Q: What chemical problem does this site pose for a binder?

A: The surface mixes two characters. Greasy side chains offer contact area, but acids and arginines sit close among them, so a binder has to cover the first while answering the charges of the second. The target is a glutaredoxin-like domain from Gammaproteobacteria; glutaredoxins are small proteins that take part in thiol redox chemistry. The binder is a nanobody of 122 residues, and each sequence below is numbered straight along its chain. All structures here are models, and every change in binding is computed from them, not measured.

Target, the glutaredoxin-like domain: MGAELILYTREGCHLCEQMQRELVILKDWPEFQLRIVDIDEDPALRERFNEKVPVLTLGEDIICCHRLDRHGLAAALRPD

Starting binder, the first baseline: QVQLQESGGGLVQAGGSLRLSCAKSGRTFTLGPMGWFRQAPGKEREFVAAILWLAGDTNYADSVKGRFTILRDKGMNTAYLQMNSLEPEDTAVYYCAAAELIRIGGYYFDFWGQGTQVTVSS

Backbone model:
């Protein structure tokens, strides 16, 4: 089973839509699963990620904000 | 958990149109893709269409491209399948599907509706 990434988003966020699109077309990458979370459904998430969405995380680590960082994602998905 | 309720099936003449609806209930924080599958008697369930809930990008089986349109209404938590130029070969039980997670490399669905019958007469 591959790593689970979380993409934190907000309604009406075109950068969020773009990052989702870029993630789902990745090929020849380590297997991962993607969960999409709406920050406005949780006051704690809204406070944490306010103007930072889209935020891509693996566990507690933020991989990137606003635009996909392919190098950072590849590094995060490498087995230790 | 997500629960799915299809509606809109029925009997239609060849060349006609139908719109299927699939309302999802439960929490929407997972915002995963939704899709439609169909199963004709004696055949395996086959993919029809899918939509990325957040981005709105769509994907279709070759057999339905240009005739079917998948749509979503985020406010109503509902996906639709607009089926035009229906053919007898489109006769099947149509199933709505939803996923909690997006697995890269394909559409993998975790939740399924009970299905709605579409019958296309010649």

Q: How does the starting binder meet the target?

A: Mostly through its three variable loops. In CDR3, binder Ile102 and Ile104 form backbone hydrogen bonds with target Leu34 and Phe32, while their side chains reach Val24 and its neighbors. Binder Glu100 pairs with target Arg35, and binder Asp57 in CDR2 pairs with target Arg21. Binder Leu54 covers Thr9, Cys16, Glu17 and Gln20 of the target, and Leu31 in CDR1 lies on Ile36 and Asp38. From the framework, Lys74 forms a salt bridge with target Glu11.

## Design 1: CDR1 and CDR3

Q: Do the replacements T30F in CDR1 and I104A in CDR3, made together, tend to improve or spoil binding to the target?

A: They are predicted to do neither, and the baseline stays as it is. Position 30 has no steady contact with the target before or after. Ile104 touches target Val24 and Phe32; Ala104 keeps Phe32 and the backbone hydrogen bond to it but loses Val24, probably because alanine is so much smaller. Small gains appear elsewhere, including binder Leu52 against Val24, and may offset that loss.

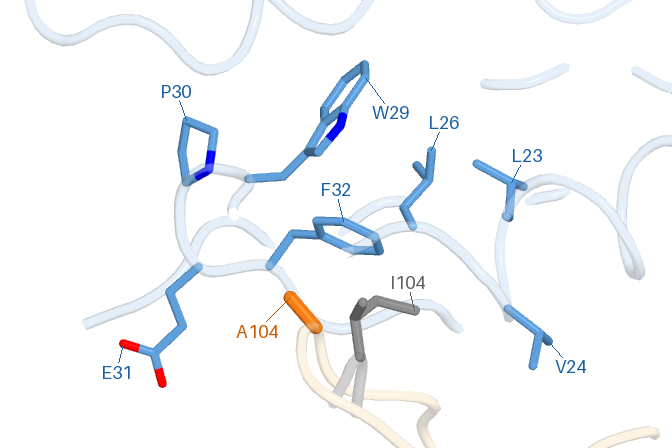
Close-up of I104A, with the old side chain gray, the new one orange, and target residues Leu23, Val24, Leu26, Trp29, Pro30, Glu31 and Phe32 blue. Here and below, any dashes link polar atoms that lie close in one sampled model; the text goes by what most predictions agree on, which may be fewer bonds.

## Design 2: CDR1 and CDR3

Q: Quick sanity check on L31F in CDR1 with I102L in CDR3: gain, loss, or wash?

A: A predicted loss, so neither replacement is kept. In the baseline, Leu31 lies on target Ile36 and Asp38, and Ile102 sits against Val24, Leu34 and Ile36 while its backbone bonds to that of Leu34. The variant's model is too uncertain to show what replaces these contacts. Both newcomers are still greasy, so hydrophobic character alone doesn't seem to be enough, though the pair can't be separated.

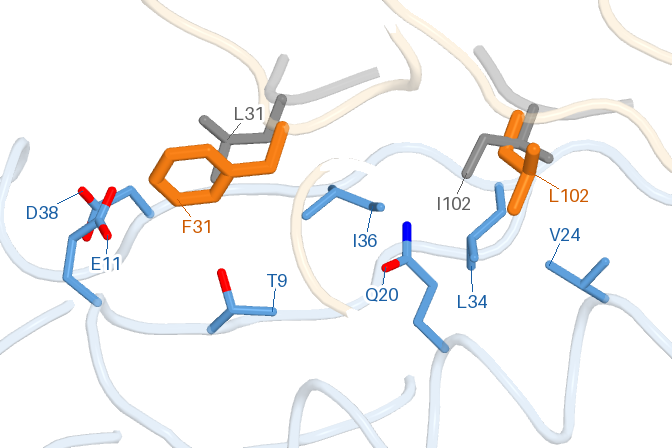
Close-up of I102L and L31F, with target residues Thr9, Glu11, Gln20, Val24, Leu34, Ile36 and Asp38 drawn.

## Design 3: CDR1

Q: Is F29K, a single replacement in CDR1, expected to be affinity-enhancing or affinity-reducing?

A: Expected to be enhancing, and Lys29 joins the baseline. Phe29 makes only slight contact with target Glu41. Lys29 lies against Glu41 and forms salt bridges with both Glu41 and Asp38. The likely reason is charge: a positive side chain suits a spot with two acids better than an aromatic ring does. With no other replacement present, the predicted gain belongs to this one.

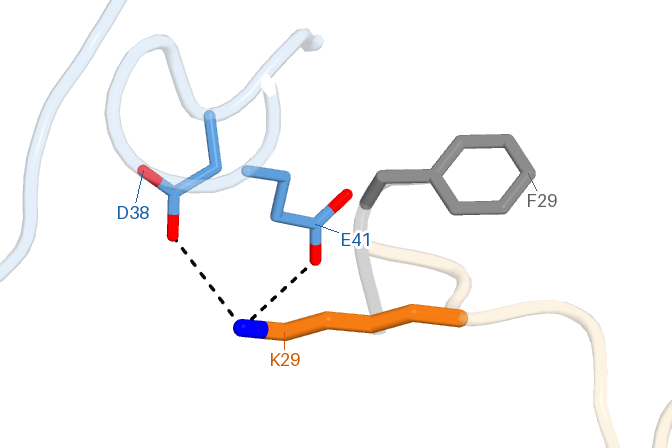
Close-up of F29K, the old binder laid onto the new pose, with target residues Asp38 and Glu41 drawn.

## Design 4: CDR2

Q: How does binding shift, if at all, with the A55P variant of this binder?

A: It is predicted to shift downward, and the baseline keeps Ala55. This CDR2 residue works through its backbone, which hydrogen-bonds to target Gln20 and Arg21. Proline's ring makes the backbone more rigid, which may disturb those bonds. That remains an inference, because the model doesn't place Pro55 reliably.

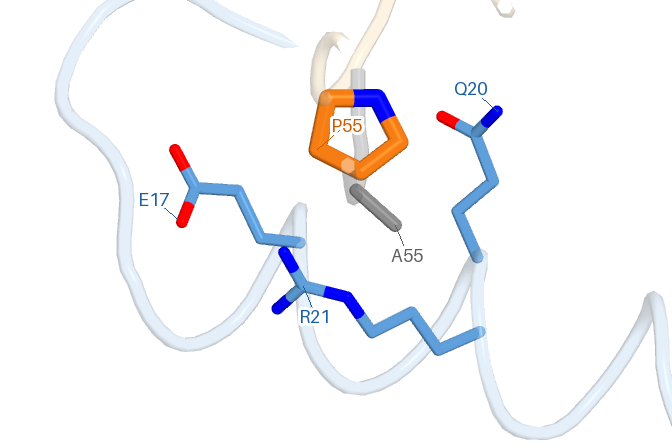
Close-up of A55P, with target residues Glu17, Gln20 and Arg21 drawn.

## Design 5: CDR2

Q: Do L52V and L54I, two replacements in CDR2, tend to improve or spoil binding?

A: They are predicted to spoil it badly, and both leucines stay. Leu52 rests on target Val24, while Leu54 covers Thr9, Cys16, Glu17 and Gln20. Valine is smaller than leucine and may fill less of the space by Val24. Isoleucine matches leucine in size and greasiness, so if L54I contributes to the loss, shape is the likelier cause. The variant has no dependable pose, and the two effects can't be told apart.

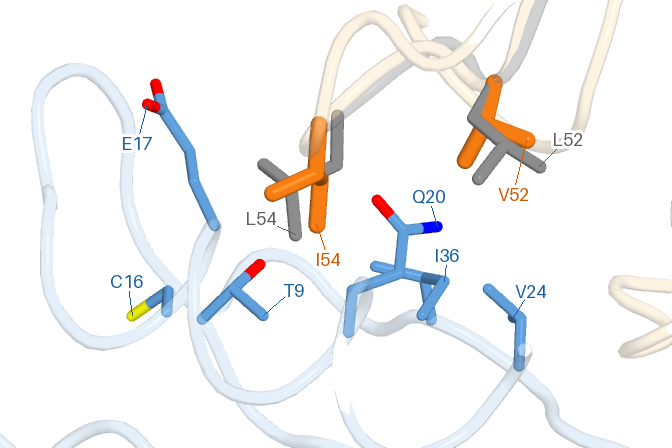
Close-up of L54I and L52V, the variant laid onto the earlier design's pose, with target residues Thr9, Cys16, Glu17, Gln20, Val24 and Ile36 drawn.

## Design 6: CDR2

Q: Quick sanity check on L52S with A55R, both in CDR2: gain, loss, or wash?

A: A large predicted loss, and the baseline is unchanged. Leu52 gives up its greasy contact with target Val24 for a small polar side chain, a poor match for a hydrophobic neighbor. At position 55, a long charged side chain arrives where the baseline's alanine bonds through its backbone to Gln20 and Arg21. The new contacts can't be read with confidence, nor can the blame be divided.

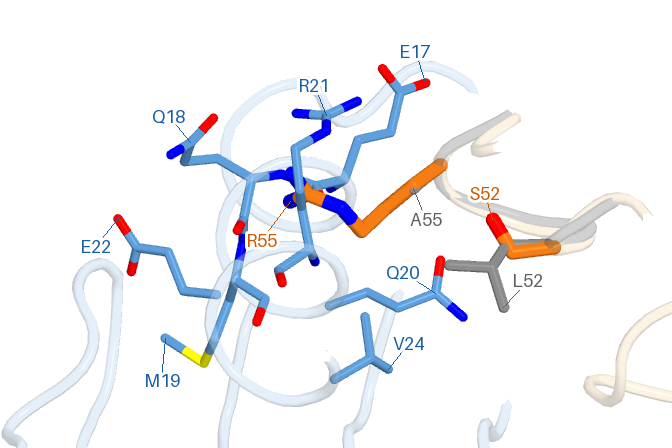
Close-up of A55R and L52S, the variant laid onto the earlier design's pose, with target residues Glu17, Gln18, Met19, Gln20, Arg21, Glu22 and Val24 drawn.

## Design 7: CDR3

Q: Is L101F, a lone replacement in CDR3, expected to be affinity-enhancing or affinity-reducing?

A: Expected to be reducing, so Leu101 remains in the baseline. It lies against target Gln33 and Arg35, a largely polar patch. Phenylalanine brings a bigger, aromatic surface but no polar group to answer these neighbors, which may be why it doesn't help. The model leaves its actual placement unsettled.

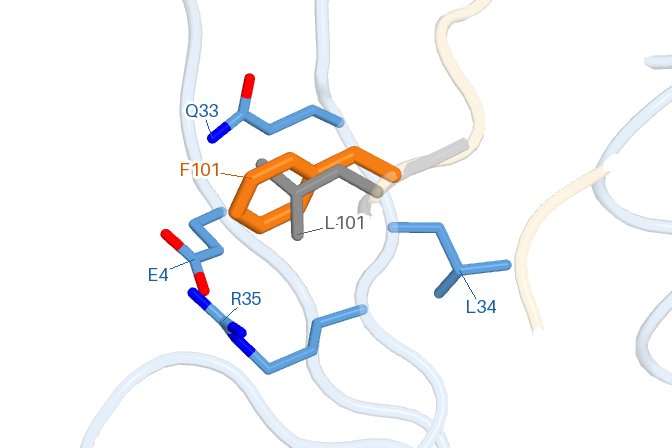
Close-up of L101F, with target residues Glu4, Gln33, Leu34 and Arg35 drawn.

## Design 8: CDR3

Q: How does binding shift, if at all, when R103Y and G105R are made together in CDR3?

A: It is predicted to shift upward, and both replacements enter the baseline. Tyr103 lies against target Gln33, just as Arg103 does. The clearer change is at 105, where glycine has no steady contact. The side chain of Arg105 hydrogen-bonds to the backbone of Trp29 and rests against Glu31, whose negative charge plausibly favors arginine. Even so, the pair is only tested together.

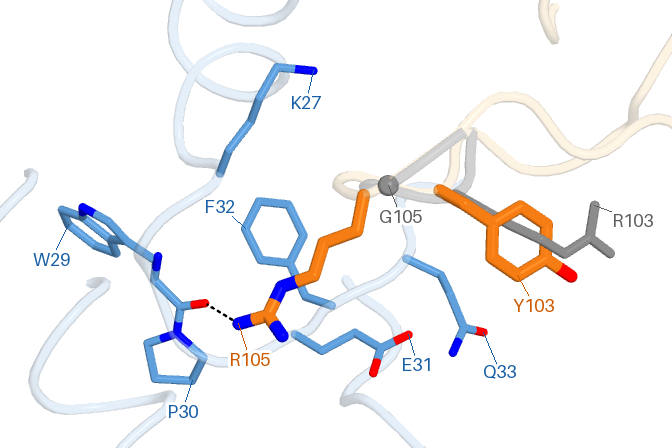
Close-up of G105R and R103Y, with target residues Lys27, Trp29, Pro30, Glu31, Phe32 and Gln33 drawn.

## Design 9: CDR2 and CDR3

Q: Do D57E in CDR2 and I102P in CDR3 tend to improve or spoil binding to the target?

A: Together they are predicted to spoil it severely, and neither is carried forward. Asp57 forms a salt bridge with target Arg21. Glutamate keeps the charge on a longer side chain. Ile102 touches Gln20, Leu34 and Ile36 and shares a backbone hydrogen bond with Leu34, an arrangement that rigid proline may well upset. No trustworthy pose shows which replacement does the harm.

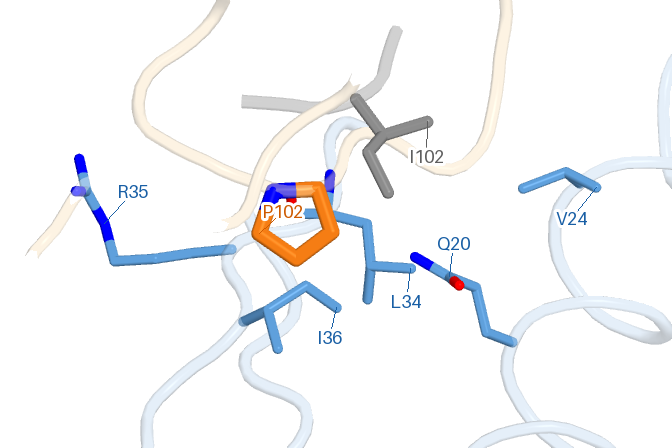
Close-up of I102P, the variant laid onto the earlier design's pose, with target residues Gln20, Val24, Leu34, Arg35 and Ile36 drawn.

## Design 10: CDR3

Q: Quick sanity check on E100D with I104R, both in CDR3: gain, loss, or wash?

A: A predicted loss, despite some new bonds, and the baseline holds. Arg104 keeps target Val24 and Phe32 in reach, and its side chain hydrogen-bonds to the backbones of Leu26, Trp29 and Pro30. Against that, Asp100 loses the salt bridge Glu100 has with Arg35, perhaps because its side chain is shorter. Elsewhere, binder Lys29 loses its salt bridge with Glu41, and Arg105 loses its contacts with Trp29 and Glu31.

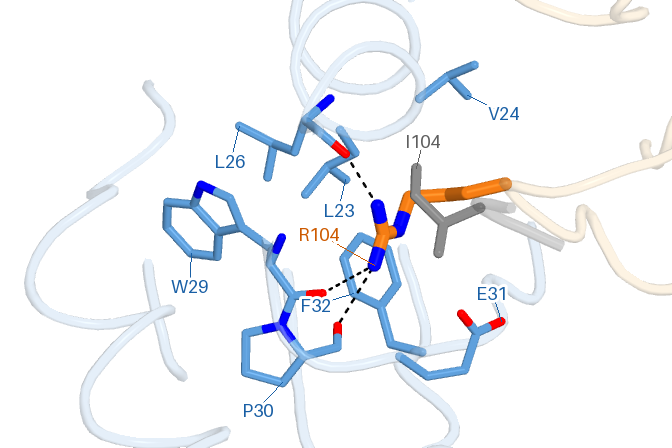
Close-up of I104R, with target residues Leu23, Val24, Leu26, Trp29, Pro30, Glu31 and Phe32 drawn.

## Design 11: CDR1 and CDR3

Q: Is L31Y in CDR1, combined with I102M in CDR3, expected to be affinity-enhancing or affinity-reducing?

A: Expected to be reducing, and the baseline stays. Tyr31 actually keeps target Ile36 and Asp38 and adds a hydrogen bond to Glu41. Met102 keeps Leu34 and the backbone bond to it, and gains Val24, but loses Gln20 and Ile36. Binder Ile104 also lets go of Val24. These contacts are mixed and don't fully explain the result.

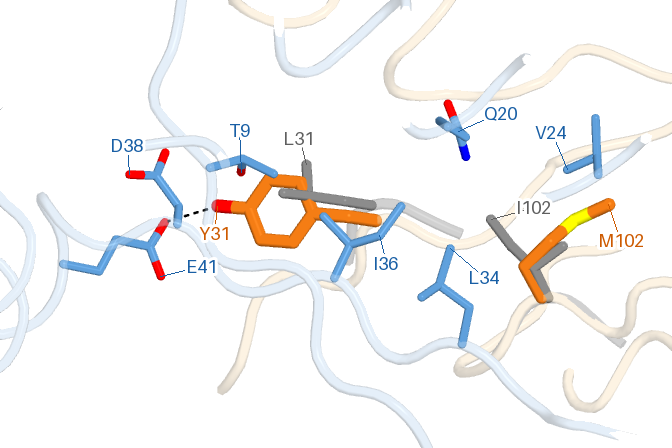
Close-up of I102M and L31Y, with target residues Thr9, Gln20, Val24, Leu34, Ile36, Asp38 and Glu41 drawn.

## Design 12: CDR2 and CDR3

Q: How does binding shift, if at all, with D57N in CDR2 and L101E in CDR3?

A: It is predicted to shift sharply downward, and both replacements are dropped. Asp57 pairs with target Arg21, and asparagine has no charge with which to form that salt bridge. Leu101 lies against Glu4, Gln33 and Arg35, so Glu101 would put a negative charge near both an acid and an arginine. The variant's pose is too doubtful to show how this plays out.

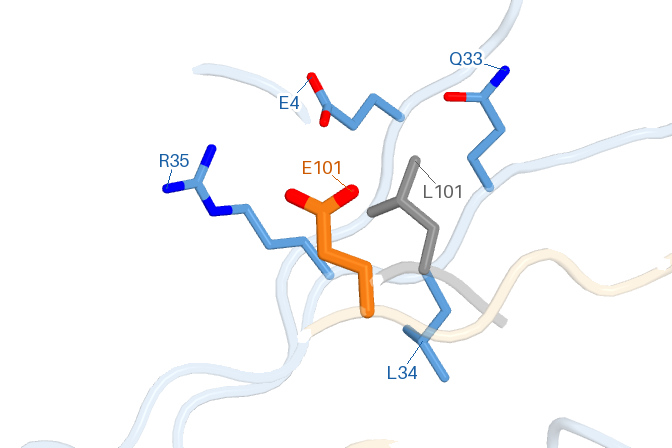
Close-up of L101E, with target residues Glu4, Gln33, Leu34 and Arg35 drawn.

## Design 13: CDR3

Q: Do E100K and I102D, both in CDR3, tend to improve or spoil binding?

A: They are predicted to spoil it by a wide margin, so the baseline is untouched. Both clash with their surroundings on paper: Lys100 would face target Arg35 with like charge where Glu100 forms a salt bridge, and Asp102 would bring charge to the greasy Leu34 and Ile36. The model offers no reliable view of either, and their shares of the loss are unknown.

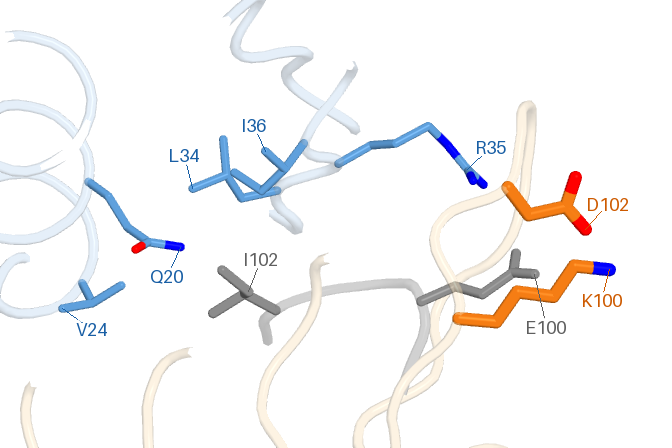
Close-up of I102D and E100K, the variant laid onto the earlier design's pose, with target residues Gln20, Val24, Leu34, Arg35 and Ile36 drawn.

## Design 14: CDR2 and CDR3

Q: Quick sanity check on L52A in CDR2 with I102Q in CDR3: gain, loss, or wash?

A: A heavy predicted loss, and neither is adopted. Leu52 lies against target Gln20 and Val24, and Ile102 against Gln20, Leu34 and Ile36. Alanine is smaller and glutamine is polar, so the pair probably covers the greasy part of this surface less well. That fits the outcome, but the uncertain pose can't confirm it.

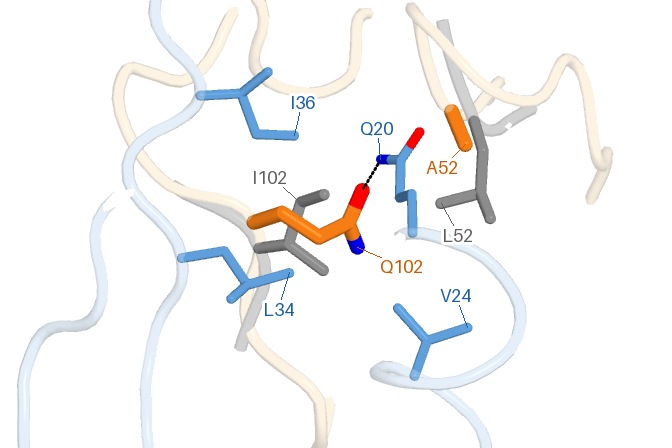
Close-up of I102Q and L52A, with target residues Gln20, Val24, Leu34 and Ile36 drawn.

## Design 15: CDR2 and CDR3

Q: Is D57K in CDR2, together with L101W in CDR3, expected to be affinity-enhancing or affinity-reducing?

A: Expected to be strongly reducing, and the baseline stands. Lys57 reverses the charge that Asp57 offers to target Arg21, so attraction would likely turn to repulsion. Trp101 is a much larger side chain beside Glu4, Gln33 and Arg35. Its own effect is hidden by the paired replacement, and its position isn't modelled convincingly.

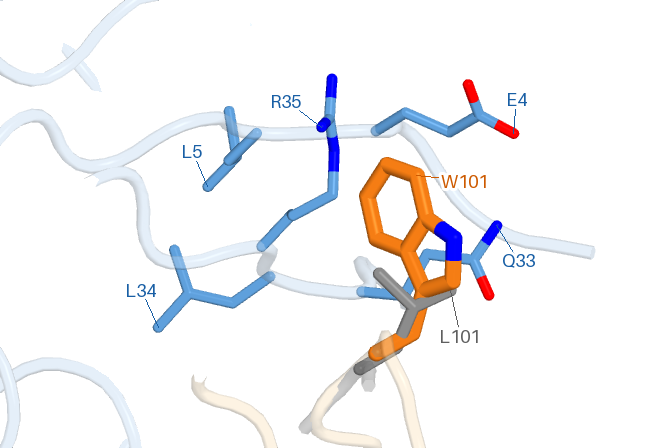
Close-up of L101W, with target residues Glu4, Leu5, Gln33, Leu34 and Arg35 drawn.

## Design 16: CDR3

Q: How does binding shift, if at all, with L101Y and I104L, both in CDR3?

A: It is predicted to shift upward, and both become part of the baseline. Tyr101 keeps target Glu4, Gln33 and Arg35, adds Leu34, and hydrogen-bonds to Glu4. Leu104 keeps Val24 and Phe32 and extends to Leu26, Trp29 and Glu31, with a backbone hydrogen bond to Glu31. Binder Tyr103 also gains a hydrogen bond to Gln33. Tyrosine's mix of ring and polar hydroxyl plausibly suits its mixed neighbors, but the two replacements share the credit.

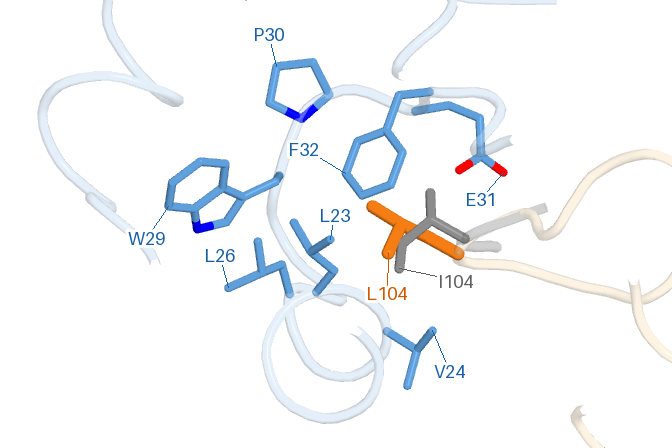
Close-up of I104L, with target residues Leu23, Val24, Leu26, Trp29, Pro30, Glu31 and Phe32 drawn.

## Design 17: CDR2 and CDR3

Q: Do L52Y in CDR2 and Y108N in CDR3 tend to improve or spoil binding to the target?

A: They are predicted to improve it, and both are carried into the baseline. Leu52 touches target Val24; Tyr52 keeps that contact and adds Gln20, perhaps because its side chain is larger. Position 108 has no steady contact with either residue. The contacts therefore point to Tyr52, though no variant tests it alone.

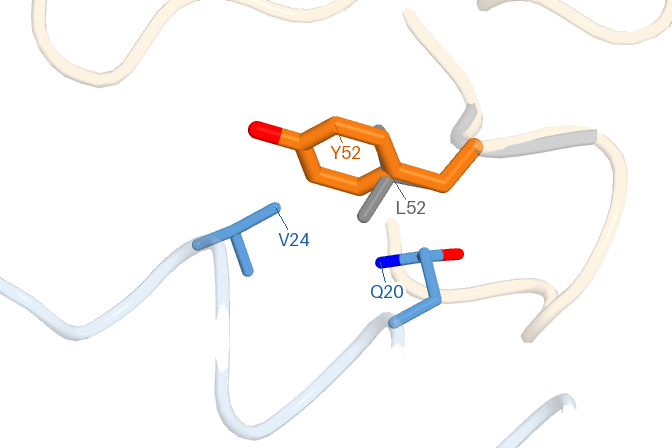
Close-up of L52Y, with target residues Gln20 and Val24 drawn.

## The overall best

Q: Which design comes out on top?

A: The last baseline does, with a predicted improvement over the starting binder that is large. It carries F29K, L52Y, L101Y, R103Y, I104L, G105R and Y108N. Its interface is modelled with confidence, although Lys29's salt bridges are not among the contacts seen in this final model.

Final binder: QVQLQESGGGLVQAGGSLRLSCAKSGRTKTLGPMGWFRQAPGKEREFVAAIYWLAGDTNYADSVKGRFTILRDKGMNTAYLQMNSLEPEDTAVYYCAAAEYIYLRGYNFDFWGQGTQVTVSS

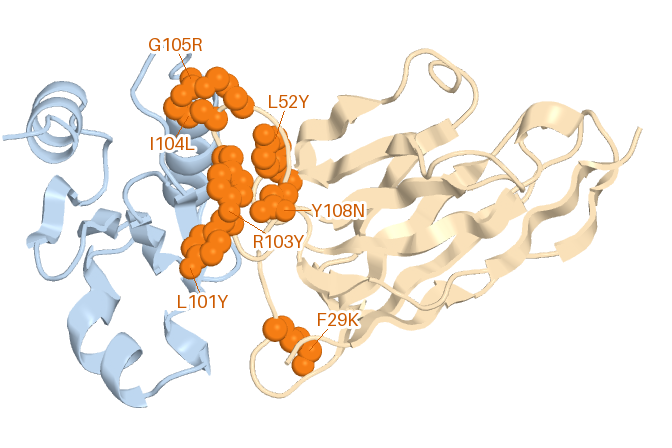
The whole final complex, with the target pale blue, the binder pale orange, and the side chains that differ from the start shown as orange spheres.

## What this target wants

Q: Which positions carry the interface, and what should each one hold?

A: The predictions favor a greasy center with matched charges around it. Ile102 is the steadiest choice against target Leu34 and Ile36: leucine, methionine, proline, aspartate and glutamine all appear in losing designs, though always with a partner. Leu31 and Leu54 also look worth keeping, on thinner and equally paired evidence. At 104, leucine is favored, alanine comes out neutral in its pair, and arginine sits in a losing one.

For charge, the predictions favor an acid at 57 facing target Arg21, specifically aspartate, and glutamate at 100 facing Arg35. Every alternative tried at either position falls in a losing pair. Lysine at 29 is favored near Asp38 and Glu41, and this gain is isolated. Arginine at 105 suits the stretch around Trp29 and Glu31.

Tyrosine is favored at 101, where phenylalanine alone is predicted to lose, so the hydroxyl probably matters. It also appears in winning pairs at 52 and 103. At 52, valine, serine and alanine all fall in losing pairs, so small side chains look unwise there.

Q: What is best avoided?

A: Proline at 55, which is predicted to weaken binding on its own, and probably arginine there too; polar or charged residues at 102; and a positive charge at 57 or 100, where target arginines wait.